Tuning an antibody against a Motilibacter dehydratase

The target is 4a-hydroxytetrahydrobiopterin dehydratase from Motilibacter.

Target sequence: MADLTPEDVAKALERLPGWSGGTDRISRTVPCLPEGLLDRVHAAEEELDHHVVVEQGVGGTALVAWTHSRGCVTDRDVELALRINALLDHPGA

Starting antibody Fv, with heavy (HC) and light (LC) chains each numbered sequentially: VH: EVQLVESGGGLIQPGGSLRLSCSASEFSYNVRYETWVRQAPGKGLEWVSIIYNTGFISYADSVKGRFSISRDDSRNTLYLQMNSLRAEDTAVYYCARKESEEDESGEDVQKVIWGQGTMVTVSS VL: QSALTQPPSASGSPGQSVTISCTGTRSIVISDDDVSWYQQHPGKAPKLIISEGNIRPSGVPARFSGSKSGNRASLTVSGLQTEDEADYYCSSFDYRKAIFVFGTGTKVTVL

Every structure and outcome here is a computed view of the interface, not a laboratory measurement.

The first mutant carries LC Y95R, replacing a tyrosine that rests against the target's His51, Val52, Val53 and His68. It is predicted to bind less strongly than the starting design. Arginine keeps target His51 and forms a salt bridge with Glu45, which apparently cannot make up for the ring's broader packing.

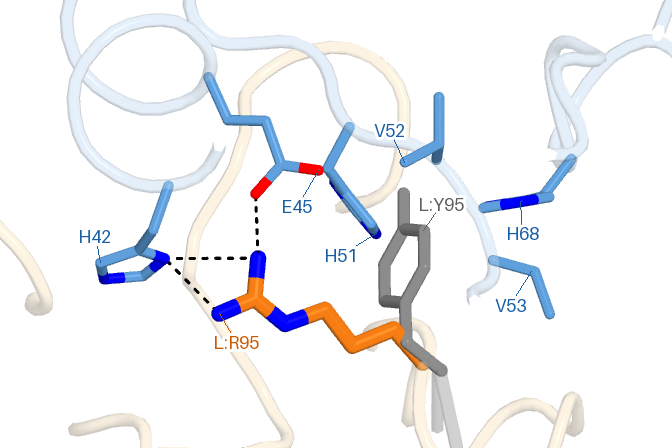
LC Y95R, with the old side chain gray, the new one orange, and target residues including Glu45, His51 and His68 blue. In every panel, a dashed line is a polar contact in that particular model; the description keeps to bonds found in a majority of the models.

HC T54S shortens a side chain touching target Asp24, while LC V29L lengthens one against target His51. Together they weaken the predicted association. The complex cannot be modelled reliably, so the cause is unclear.

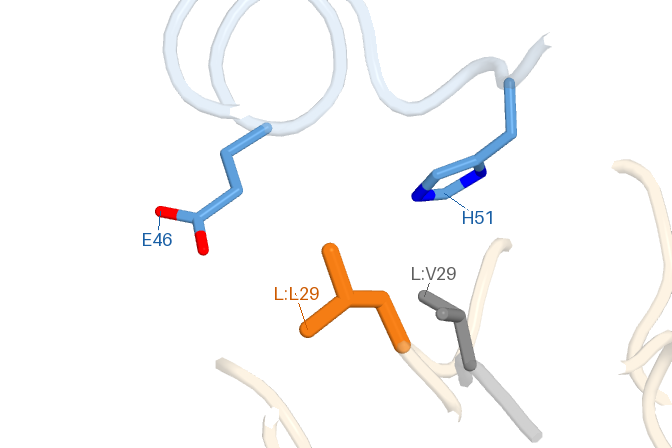
LC V29L with target Glu46 and His51.

HC Q110E puts a negative charge where glutamine grazes target Arg70. It raises the expected affinity, and this mutant becomes the current lead. Glutamate also only brushes Arg70, so longer-range attraction between opposite charges is a plausible explanation.

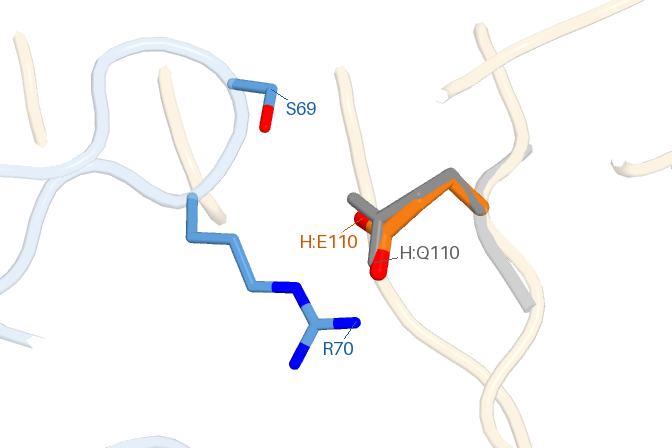
HC Q110E with target Ser69 and Arg70.

Next come HC Y52W and LC D32S. The tyrosine touches target Trp66 and Gly71 and hydrogen-bonds to the His68 backbone. The aspartate's backbone bonds to target Asp49, bringing two negative charges close. Carrying both replacements, the antibody is predicted to bind better and becomes the current lead. Tryptophan retains the Trp66 and His68 contacts, while serine keeps the backbone bond and adds another hydrogen bond to Asp49. Relieved repulsion may help, as may the larger ring, but their contributions cannot be separated.

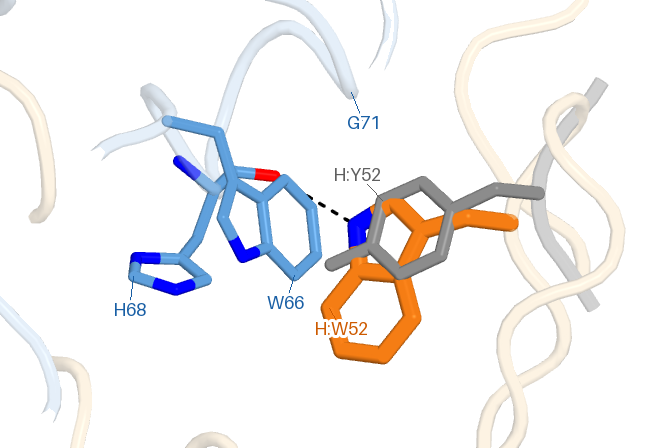
HC Y52W with target Trp66, His68 and Gly71.

HC R32Y and HC K98N remove two positive charges. The arginine forms a salt bridge with target Asp3, lies against Arg70 and hydrogen-bonds to its backbone; the lysine bonds to the backbone of target Ser69. The pair greatly weakens predicted binding. No dependable binding geometry emerges, perhaps because two polar anchors go at once.

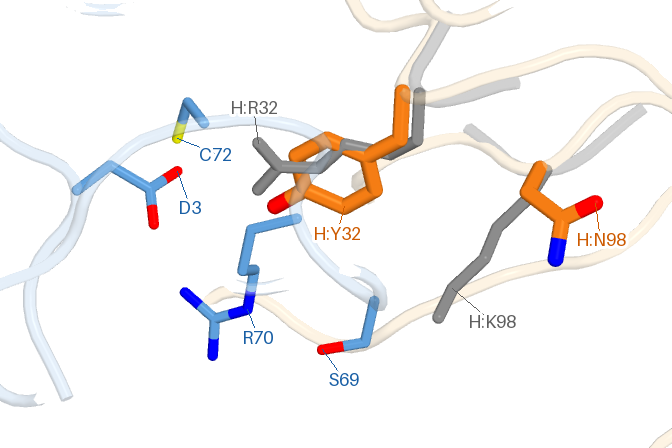
HC R32Y and HC K98N with target Asp3, Ser69, Arg70 and Cys72.

HC E110I replaces the glutamate skimming target Ser69 and Arg70. Placed in the current lead, it shifts computed binding unfavorably. Isoleucine finds no consistent contact, and although HC Asp108 gains a salt bridge to target Arg70, the result again suggests that negative charge is useful at HC 110.

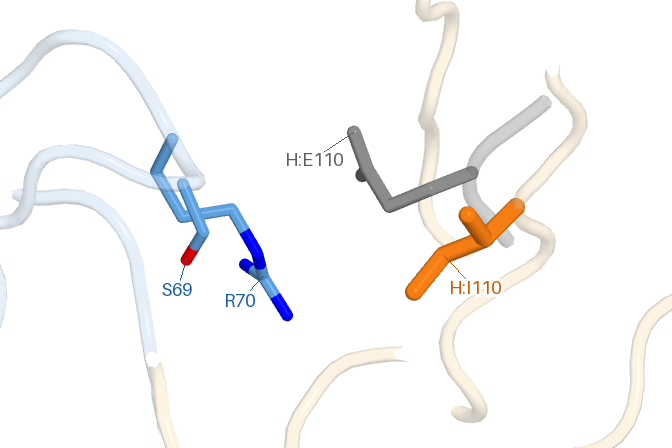
HC E110I with target Ser69 and Arg70.

HC Y33S and LC Y95S trim two tyrosines, the first lightly touching target His68 and Ser69, the second pressed against His51 and His68. This mutant is predicted to bind far less strongly. HC Ser33 has no stable contact, and LC Ser95 only grazes the target from His51 to Val54. Lost aromatic packing is a likely cause, though either site could be responsible.

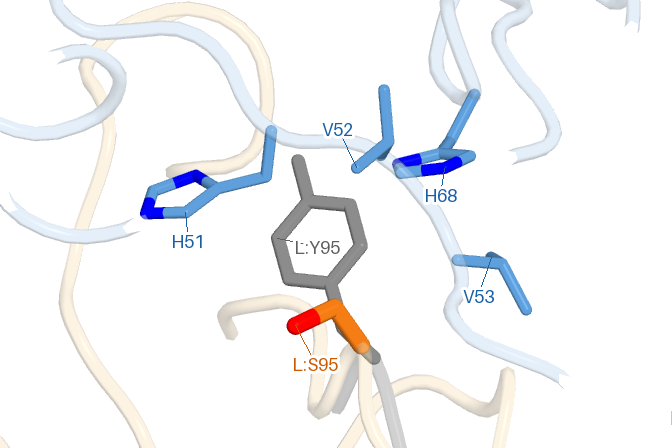
LC Y95S with target His51, Val52, Val53 and His68.

LC D33R and LC D34Y alter neighboring aspartates. The first touches target Met1 and hydrogen-bonds to His50 and, through its own backbone, Ser69; the second brushes target His68 and Ser69. Relative to the current lead, the modelled association is much weaker. The antibody's placement becomes uncertain, possibly because two bulky side chains fit this polar patch poorly.

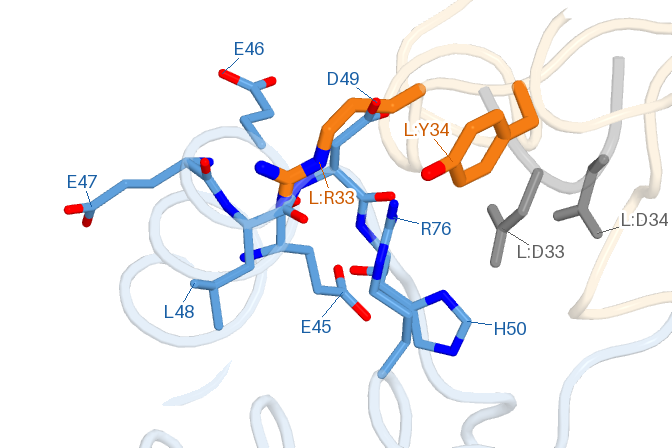
LC D33R and LC D34Y laid onto the earlier design's pose, with target residues including Glu45, Asp49, His50 and Arg76.

HC N53R and LC A98Q change two residues with no regular target partner. They raise predicted affinity, and both join the current lead. The arginine merely grazes target Gly71, but the glutamine lies against Val53 and hydrogen-bonds to Glu55, while LC Tyr95 regains target Val52 and Val53. Extra reach onto this target strand could explain the gain, although neither replacement is tested alone.

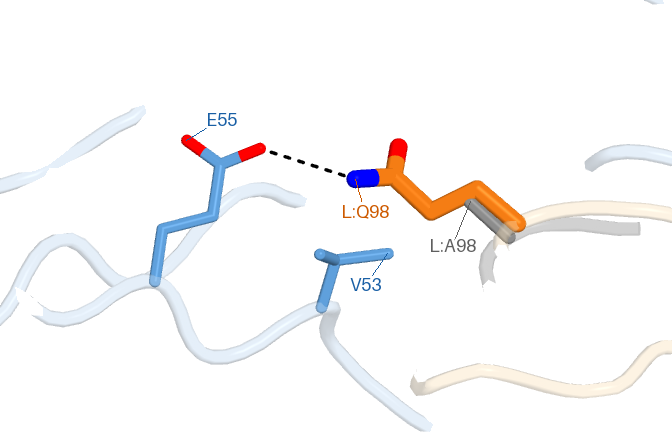
LC A98Q with target Val53 and Glu55.

HC E104S and HC E110I remove two glutamates, the first without a lasting contact, the second at the fringe of target Ser69 and Arg70. With both, the antibody is expected to bind worse than the current lead. Neither new residue engages the target steadily, and weaker attraction to Arg70 may again contribute.

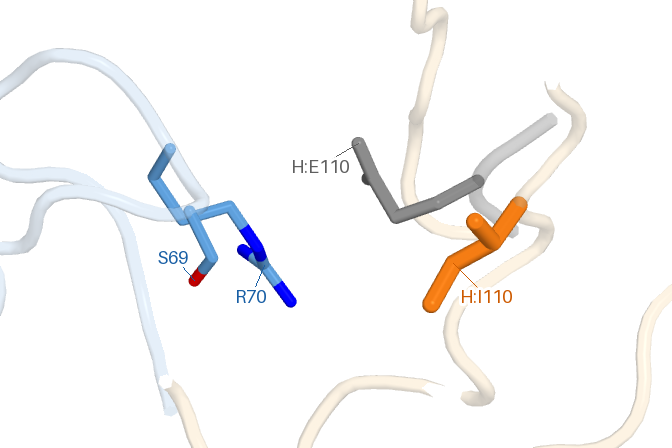
HC E110I beside target Ser69 and Arg70.

HC R32N changes only the arginine that holds target Asp3 and the Arg70 backbone. It weakens predicted binding. Asparagine sits against target Ser69 and Arg70, while HC Arg53 takes over the salt bridge and backbone bond. That arrangement seems an incomplete substitute for the original arginine.

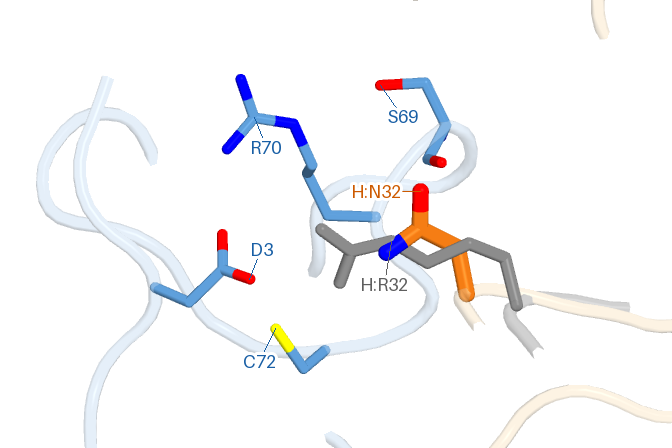
HC R32N with target Asp3, Ser69, Arg70 and Cys72.

HC T54D changes the threonine against target Asp24, and HC E102K reverses a charge with no settled target contact. Together they leave computed binding about where it was, and neither is kept. The aspartate forms a salt bridge with target Arg25 but sits close to Asp24, so attraction and repulsion may cancel. The lysine finds no steady partner.

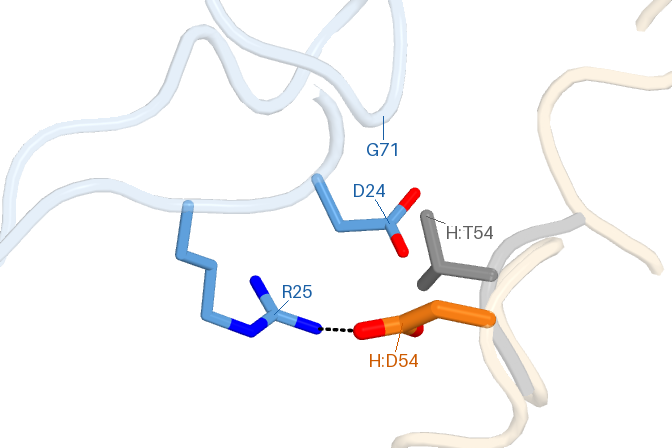
HC T54D with target Asp24, Arg25 and Gly71.

HC F56I replaces a ring resting on target Trp66, and HC E110I removes the glutamate near target Ser69 and Arg70. This mutant is predicted to bind about as strongly as the current lead, which stays. HC Ile56 still meets Trp66, while HC Ile110 makes no stable contact. Given the earlier losses with HC E110I, HC F56I may compensate, but the contacts do not clearly show how.

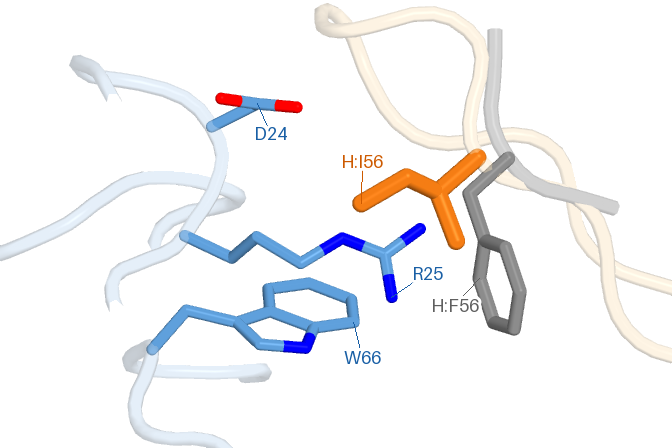
HC F56I with target Asp24, Arg25 and Trp66.

LC S32K replaces a serine that bonds to target Asp49 through both backbone and side chain. The predicted association is essentially unaltered, and serine stays. Lysine keeps only the backbone bond, suggesting that the serine hydroxyl is dispensable.

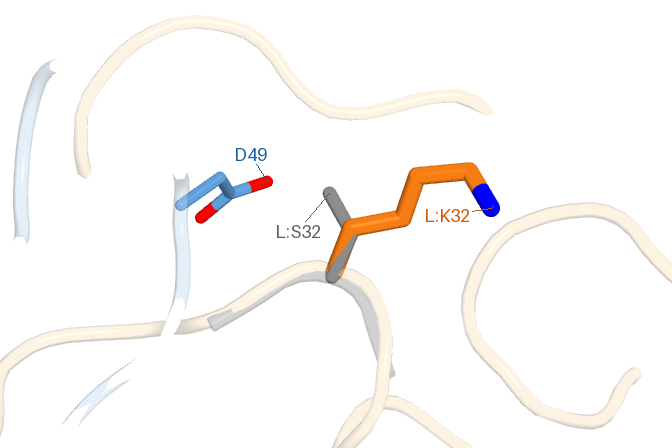
LC S32K with target Asp49.

HC R32W replaces the arginine contacting target Asp3 and Arg70, while LC I30H changes a residue just reaching target Asp49 and His51. Against the current lead, they sharply lower expected affinity. No trustworthy arrangement results. Tryptophan cannot form the salt bridge, but the histidine may also contribute to the loss.

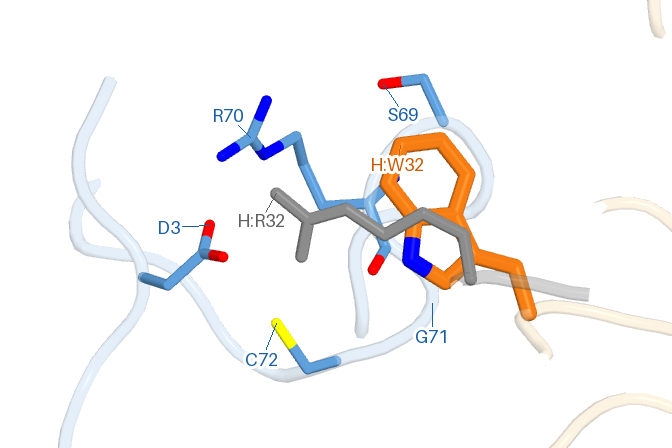
HC R32W with target residues including Asp3, Ser69 and Arg70.

LC D33N neutralizes the aspartate contacting target Met1, His50 and Ser69, and LC F93L removes a ring lying against target His68. Carrying both, the antibody is predicted to bind far worse than the current lead. Its position is too uncertain to read contacts from; the lost charge, the lost ring or both may matter.

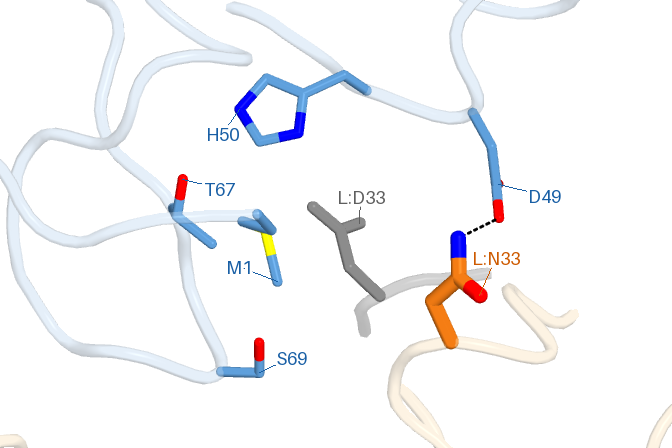
LC D33N with target residues including Met1, His50 and Ser69.

The best design overall carries HC Y52W, N53R and Q110E with LC D32S and A98Q, and is predicted to bind far better than the start, with a confidently modelled interface.

Final sequence: VH: EVQLVESGGGLIQPGGSLRLSCSASEFSYNVRYETWVRQAPGKGLEWVSIIWRTGFISYADSVKGRFSISRDDSRNTLYLQMNSLRAEDTAVYYCARKESEEDESGEDVEKVIWGQGTMVTVSS VL: QSALTQPPSASGSPGQSVTISCTGTRSIVISSDDVSWYQQHPGKAPKLIISEGNIRPSGVPARFSGSKSGNRASLTVSGLQTEDEADYYCSSFDYRKQIFVFGTGTKVTVL

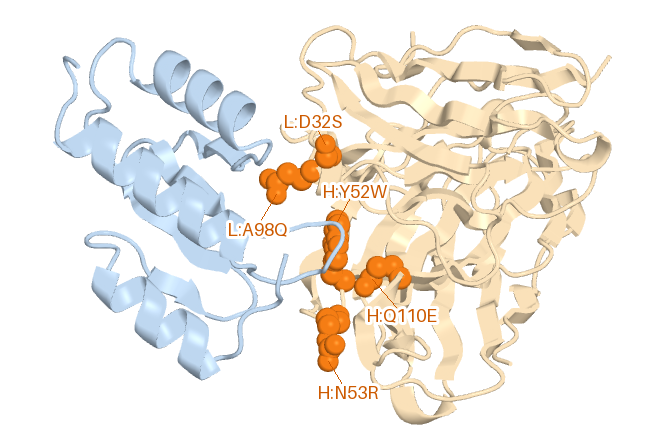
The final complex, with the target pale blue, the antibody pale orange and the changed side chains as orange spheres.

For this target, the predictions favor aromatic packing surrounded by polar anchors. HC Trp52 and LC Phe93, Tyr95 and Phe100 gather around target His68, and the tyrosine also covers target His51 to Val53. HC Arg32 supplies a long, positive side chain for target Asp3, and HC Lys98 bonds to the target's Ser69 backbone. LC Asp33 meets target His50, and LC Gln98 reaches target Glu55, though support for these two and for HC Lys98 comes from paired replacements.

Charge is best matched locally: acidic LC Glu52 and HC Glu110 near target Arg70, and LC Lys68 plus serine or lysine at LC 32 near target Asp49. HC 56 appears to accept either phenylalanine or isoleucine against target Trp66. The predictions discourage replacing HC Arg32, giving up the LC Tyr95 ring and, in most settings tried, putting isoleucine at HC 110. They also warn against changing LC Asp33 together with nearby interface residues, even when the replacements look conservative.